# Side-chain replacements in a minibinder against an HxlR family regulator

The target was an HxlR family transcriptional regulator from Streptomyces.

Target sequence: METDFDHEGNGRHEDHRERGAVGGCGRGSEVLPRGRAPRATLELIAGKWTMLALVALADGRALRFNELRRRLDGVTQKMLTQTLRALEREGLLTRTVFPTVPPRVEYRLTALGEEIAQLVTRIAEWSASRADQLCAARATFDRRAPHPRPLSA

Starting binder sequence: GYEFVSEGTDEDGNIIRSYRKPNVPAEEILEFVRDVEADPDLKLWSVMFDGGSVPLAIRNKKTGNYVVIDFEFEYRAQDPLKEALKEILQ

Here is the predicted structure of the unmutated complex.
């Protein structure tokens, strides 16, 4: 018998899954008032590990769980599991269990997932290409006067 | 129910059929493993955890064919499930 009882999980569960479960598509916010529930998708994509997972899969290759974990430095097994499940639920990722013994499991972006991964990659590239300008803007903001003086009696 | 995923063969021509079942309570997985272990015609061939799921390979000793069942469970159940499986498979 072949087994894998490695234990890699650690303590804190970071996201509140109760809030993350999306019921009823089509509810929009004031910013996104029409159509489906794009707010839930935006909230998912804005997650740190979601963006990093999309970038790691952006070259179109299928990756195993531990390959993804190694590429996402610092991600826990719990966080990566939750991220991959959310991506699958949104139709951005497929998880394939191959008919081999022992079983082989791979993760790959869908065509829709590739579109989002391209967008996320361009955001990362923009951030890197504009780093000096962003740094200068932050420094300018930080040099502003601290607070208004209280009124004299 | 189980969702059929794919079918293949090993190097000896034995058939391997793969299924998945999402949202499975840990106790249901344990009961399944106990049932396999109690069946003299079946052998639990491999148990490999993969990110909140546990694809099990079960061999039919009479035919040499395999079934792979990929059970998905709530991640918080993973450590208790691993411990319980160790106890069953001793």
């Amino acid at each position: 018998m072949e087994t894998d009882f490695d234990h890699e999980g650690n303590g804190r569960h970071e996201d509140h899954r109760e809030r993350g479960a999306v019921g009823g598509c089509g509810r929009g916010s004031e910013v996104l008032p029409r159509g489906r529930a794009p707010r839930a998708t935006l909230e998912l994509i804005a997650g740190k590990w979601t963006m990093l997972a999309l970038v790691a899969l952006a070259d179109g290759r299928a990756l195993r769980f531990n390959e993804l974990r190694r590429r996402l430095d610092g991600v826990t097994q719990k966080m990566l599991t939750q991220t991959l499940r959310a991506l699958e639920r949104e139709g951005l990722l497929t998880r394939t269990v191959f008919p081999t013994v022992p079983p082989r499991v791979e993760y790959r972006l869908t065509a829709l997932g590739e579109e989002i991964a391209q967008l996320v990659t361009r955001i990362a590239e923009w951030s890197a290409s504009r780093a000096d300008q962003l740094c200068a803007a932050r420094a300018t903001f930080d040099r502003r006067a601290p607070h208004p003086r209280p009124l004299s009696a | 129910g189980y969702e059929f995923v794919s079918e293949g063969t090993d190097e000896d021509g034995n058939i391997i059929r793969s299924y998945r079942k999402p949202n499975v309570p840990a106790e249901e997985i344990l009961e399944f493993v106990r049932d396999v272990e109690a069946d003299p015609d079946l052998k639990l061939w491999s148990v490999m955890f993969d990110g909140g799921s546990v694809p099990l390979a079960i061999r039919n000793k009479k035919t040499g064919n395999y079934v792979v069942i990929d059970f998905e469970f709530e991640y918080r159940a993973q450590d208790p499930l691993k411990e319980a499986l160790k106890e069953i498979l001793q």

Every structure and effect reported here was computed as a prediction rather than measured.

## V47Q

With V47Q, the binder's predicted affinity for the target fell. Val47, in the binder's third strand, had no stable target contact, and the mutant could not be placed reliably, so contacts did not explain the loss. The starting design remained the parent.

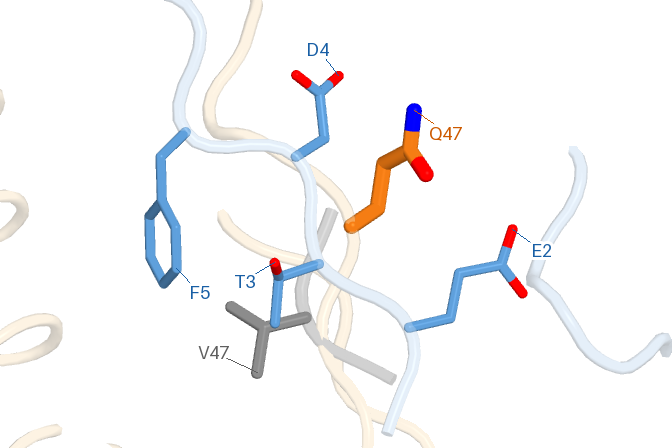
V47Q overlaid on the parent's pose, with the old side chain gray, the new one orange, and target Glu2, Thr3, Asp4 and Phe5 blue. In every panel, a dashed line is a polar contact in that particular model; the text goes by what most predictions agree on, which may be fewer bonds.

## F49H and Y75Q

The F49H, Y75Q mutant seemed, in the prediction, to bind less strongly than the parent. Binder Phe49, in strand 3, had no consistent partner, whereas Tyr75, in helix 2, lay against target Gln77, Lys78 and Thr81. The mutant's placement was uncertain, and losing either ring could have been responsible.

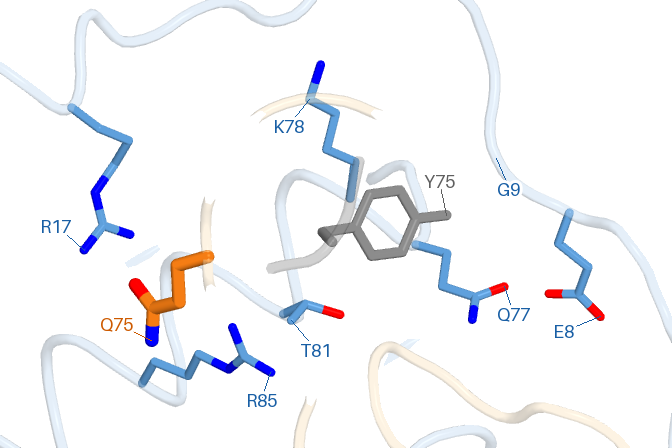
Y75Q overlaid on the parent's pose, with target Gln77, Lys78, Thr81 and Arg85 among the residues drawn.

## D50L

For this binder, D50L was predicted to be binding-neutral. Aspartate and leucine at this strand 3 position both rested on target Val105. Binder Ser18 gained a hydrogen bond to the backbone of target Val97, without evident benefit, and the parent was kept.

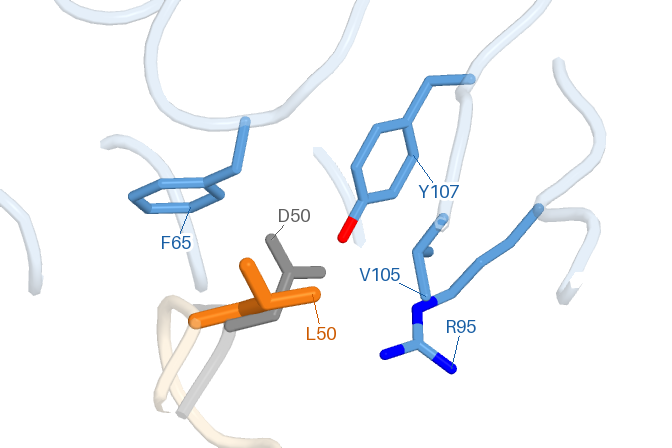
D50L with target Phe65, Arg95, Val105 and Tyr107.

## A57Y and K86V

For the A57Y, K86V mutant, the computed strength of binding shrank sharply. Binder Ala57, in strand 4, had fitted against target Val101 and Pro103, while Lys86, in helix 2, had no lasting contact. No dependable pose emerged. Tyrosine may have been too bulky, but its effect was not isolated.

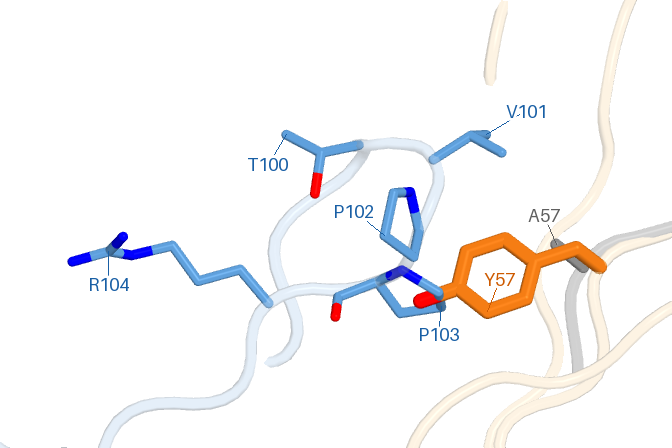
A57Y overlaid on the parent's pose, with target Thr100 through Arg104.

## L89F

When the binder carried L89F, its predicted affinity held steady. Leu89, in helix 2, had no regular target partner, while phenylalanine reached target Met1 and Phe5. Chain ends are often mobile, which may explain why this packing added nothing. The replacement was not kept.

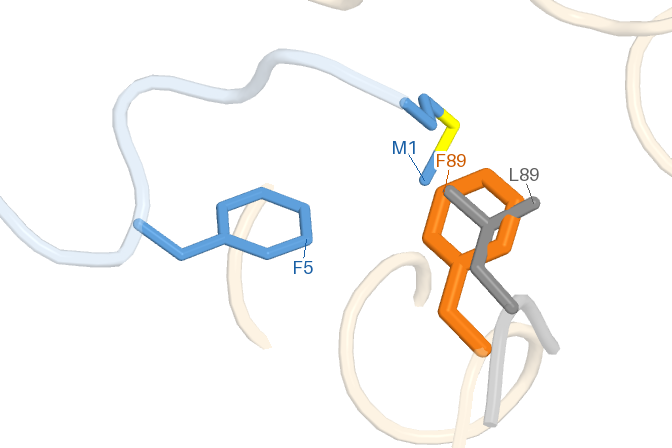
L89F with target Met1 and Phe5.

## P55I

The P55I mutant appeared, as modelled, to bind far more strongly than the parent. Pro55, in binder strand 4, had touched only target Pro103, whereas isoleucine covered Val97 as well. A branched hydrophobic residue probably suited both this nonpolar patch and the strand, where proline lacks a backbone hydrogen-bond donor.

Binder Asp50 gained a backbone hydrogen bond to target Arg95, and binder Glu72 no longer sat near the like-charged target Glu88. Contacts from binder Met48 to target Pro102 and binder Gly51 to target Thr81 were lost. This mutant became the parent.

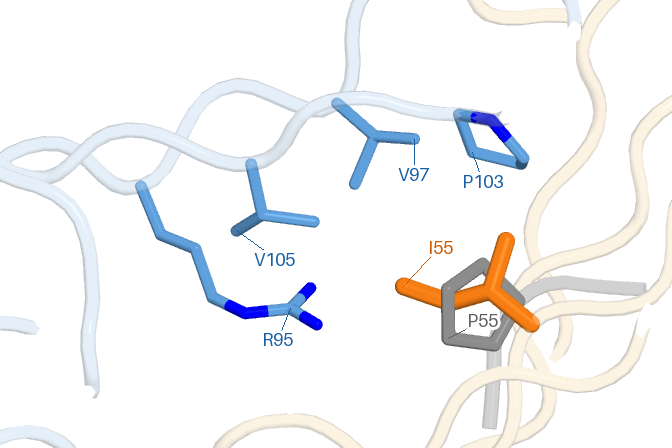
P55I with target Arg95, Val97, Pro103 and Val105.

## D50L and Y66I

Together, D50L and Y66I greatly hindered predicted binding. In this parent, Asp50 formed a salt bridge and backbone hydrogen bond with target Arg95, a hydrogen bond with Tyr107 and a packing contact with Val105. Binder Tyr66, in strand 5, rested on target Val101. The mutant had no trustworthy pose. The earlier neutrality of D50L suggested Y66I as the cause, although Asp50 now had more contacts to lose.

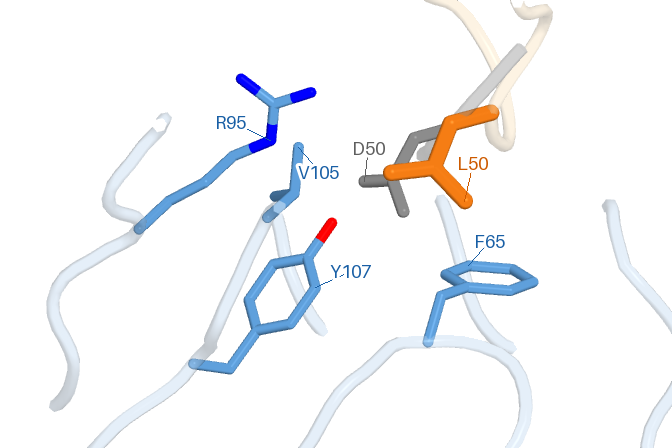
D50L, from the double mutant, with target Phe65, Arg95, Val105 and Tyr107.

## S18L

For the S18L mutant, the predicted strength of binding grew. Ser18, in binder strand 2, had only grazed target Val97 and Pro99, and leucine packed against both. The larger nonpolar contact apparently outweighed three losses: binder Ser6 on target Pro99, binder Asp70 on target Val97, and the backbone bond from binder Asp50 to target Arg95. S18L joined P55I in the parent.

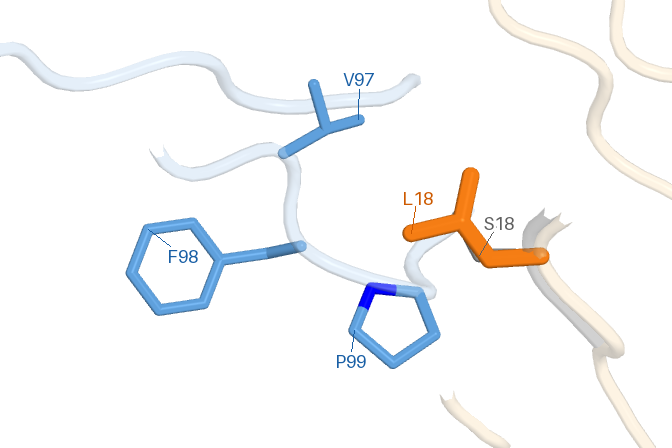
S18L with target Val97, Phe98 and Pro99.

## Y66E

With Y66E, the binder's computed affinity fell steeply. Tyrosine had covered target Val101, but glutamate found no stable partner. Binder Ile16 also lost target Thr100 and Val101, and binder Leu18 lost target Pro99. New packing by binder Val68 and Asp70 did not compensate. A charge probably could not stand in for a ring against this largely nonpolar loop.

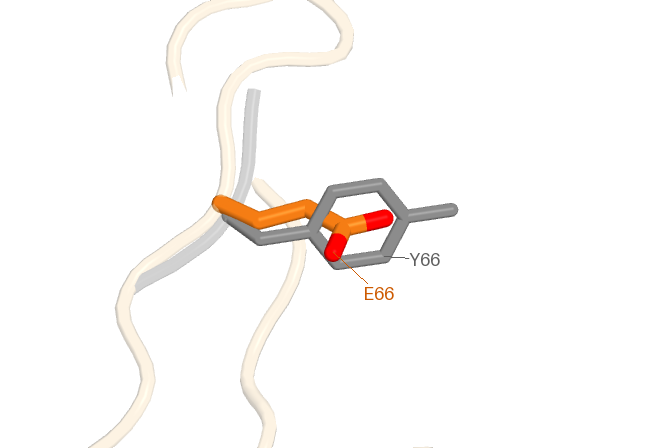
Y66E with the parent overlaid on the mutant's pose and no target residue near enough to draw.

## S46T

The S46T mutant was predicted to bind about as strongly as the parent. In binder strand 3, threonine's extra methyl group turned a glancing contact with target Pro103 into packing, and binder Asp50 regained its backbone bond to target Arg95. Neither seemed to matter much, and the parent was retained.

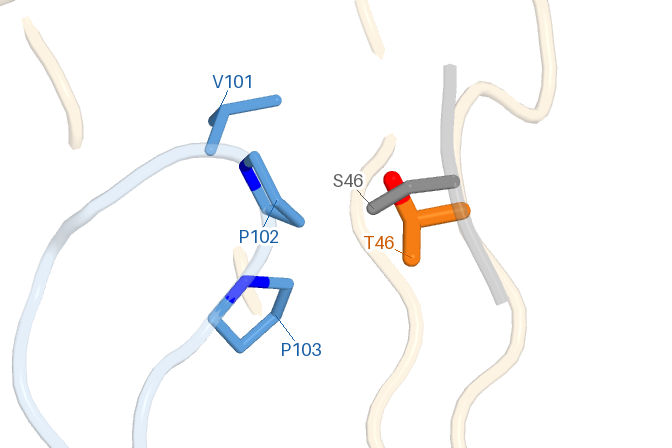
S46T with target Val101, Pro102 and Pro103.

## I16Y and Y75H

For this binder, I16Y with Y75H severely hindered modelled binding. Ile16, in strand 2, had spanned target Pro99, Thr100 and Val101, but tyrosine kept only Pro99. Binder His75 held target Gln77 and Lys78 but lost Thr81.

The pose shifted, separating binder Leu18, Ile55 and Ala57 from target Pro99, Val97 and Val101, respectively, while binder Arg20, Tyr66 and Val68 gained contacts. The larger ring at position 16 may have displaced the binder, though neither replacement was tested alone.

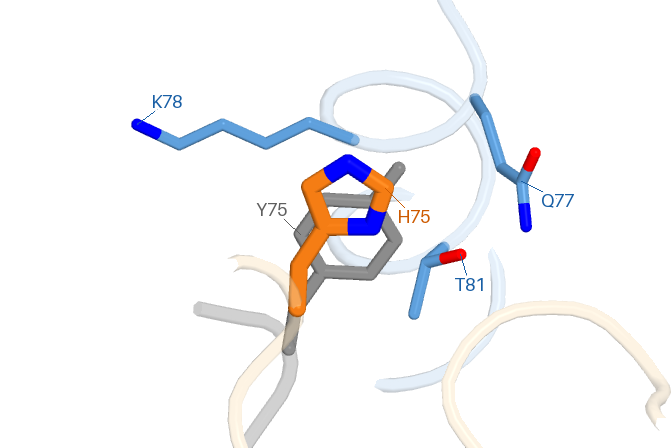
Y75H with target Gln77, Lys78 and Thr81.

## G8A and S46T

For the G8A, S46T mutant, the expected strength of binding persisted. Binder Gly8, in strand 1, and Ser46 had merely brushed target Pro99 and Pro103, respectively, and each added methyl group made fuller contact. These additions were perhaps too small to count, and neither was carried forward.

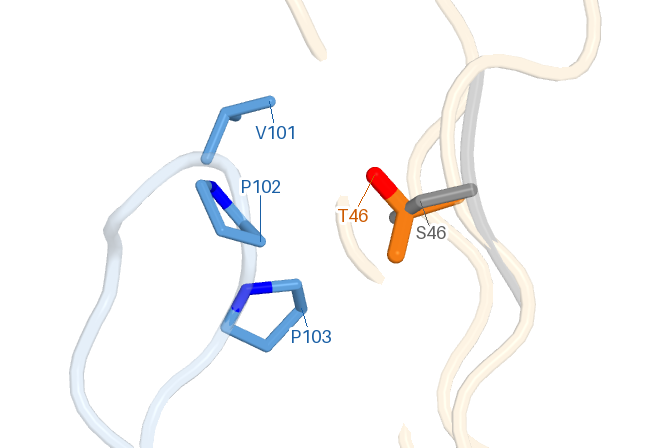
S46T, from the double mutant, with target Val101, Pro102 and Pro103.

## Y66L

When the binder carried Y66L, its predicted affinity dropped. Leucine only skimmed target Pro99 and Val101, where tyrosine had packed against Val101. As with Y66E, binder Ile16 and Leu18 lost contacts along that loop, and gains by binder Arg20 and Val68 did not make up for them. Leucine cost less than glutamate, suggesting that nonpolar character helped but the ring's reach also mattered.

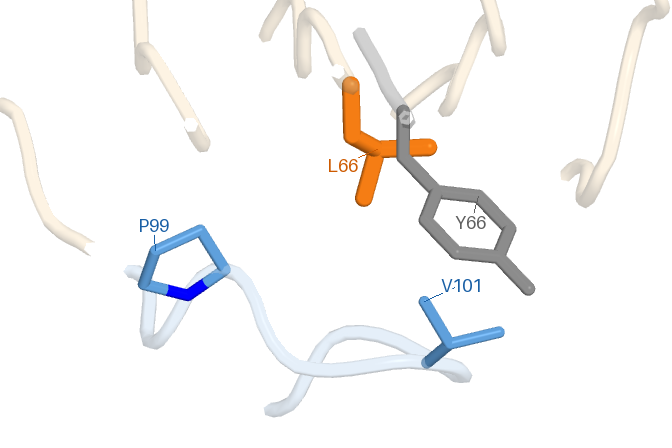
Y66L with target Pro99 and Val101.

## F73Y

The F73Y mutant seemed, by prediction, to bind about as well as the parent. Both residues at this binder loop position bonded to target Arg85 through the backbone, which plausibly made the added hydroxyl irrelevant. Binder Asp50 recovered its backbone bond to target Arg95, but the parent was kept.

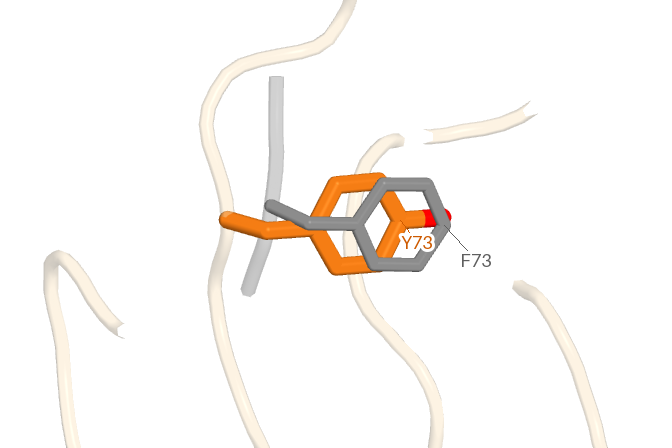
F73Y, with no target residue near enough to draw.

## G52D and Q78R

Together, G52D and Q78R helped predicted binding. Gly52, in a binder loop, had made a backbone hydrogen bond to target Arg85; aspartate formed a salt bridge with that arginine and packed against it and Thr81. In binder helix 2, Arg78 lay against target Gln77, to which glutamine had been hydrogen-bonded.

Binder Asp50 gained packing on target Tyr107, and binder Phe73 lost its bond to target Arg85. The new charge pair was a plausible source of the gain, but no mutant separated the replacements. Both entered the parent.

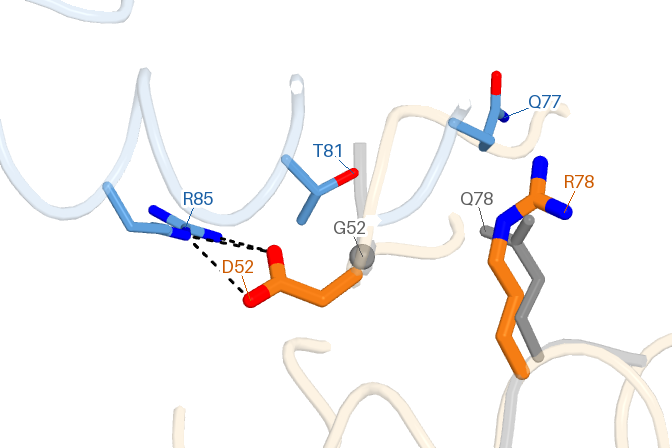
G52D and Q78R with target Gln77, Thr81 and Arg85.

## Y75F

For the Y75F mutant, the computed strength of binding was essentially unchanged. Phenylalanine preserved the packing against target Gln77, Lys78 and Thr81 but gave up tyrosine's hydrogen bond to the Lys78 backbone. The hydroxyl therefore appeared dispensable, although the parent retained Tyr75.

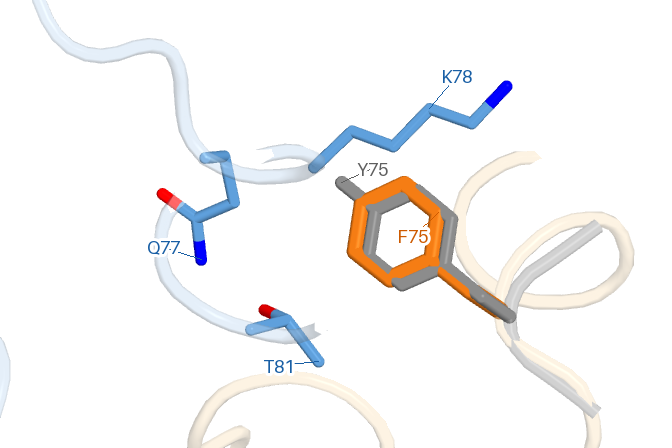
Y75F with target Gln77, Lys78 and Thr81.

## The final design and the target's preferences

The best design carried S18L, G52D, P55I and Q78R. It was predicted to bind far more strongly than the starting binder, with a confidently modelled interface.

Final binder sequence: GYEFVSEGTDEDGNIIRLYRKPNVPAEEILEFVRDVEADPDLKLWSVMFDGDSVILAIRNKKTGNYVVIDFEFEYRARDPLKEALKEILQ

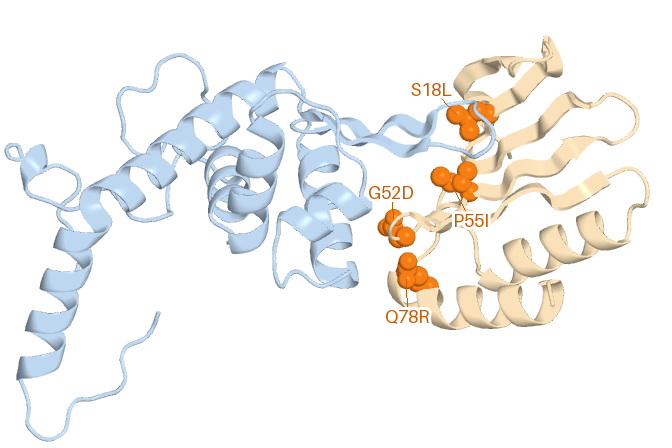
The final complex, with the target pale blue, the binder pale orange and the side chains that differ from the start as orange spheres.

The predictions favored hydrophobic cover for the target's Val97 to Pro103 segment: branched nonpolar side chains at binder positions 55 and 18, supported by Ile16, Trp45, Met48, Val68 and the ring of Tyr66. Beside this patch, they favored binder Asp50 and Asp70 facing target Arg95, with binder Ser53 bonding to target Arg85 and Arg95. Against the target's helix, they favored Asp52 and Arg78 as a pair and accepted either tyrosine or phenylalanine at binder position 75.

They disfavored glutamate or leucine at binder position 66 and glutamine at 47. Tyrosine at 16 or 57 and polar replacements at 75 also looked risky, though only double mutants supplied that evidence. Extra packing at binder positions 8, 46 and 89 brought no predicted benefit.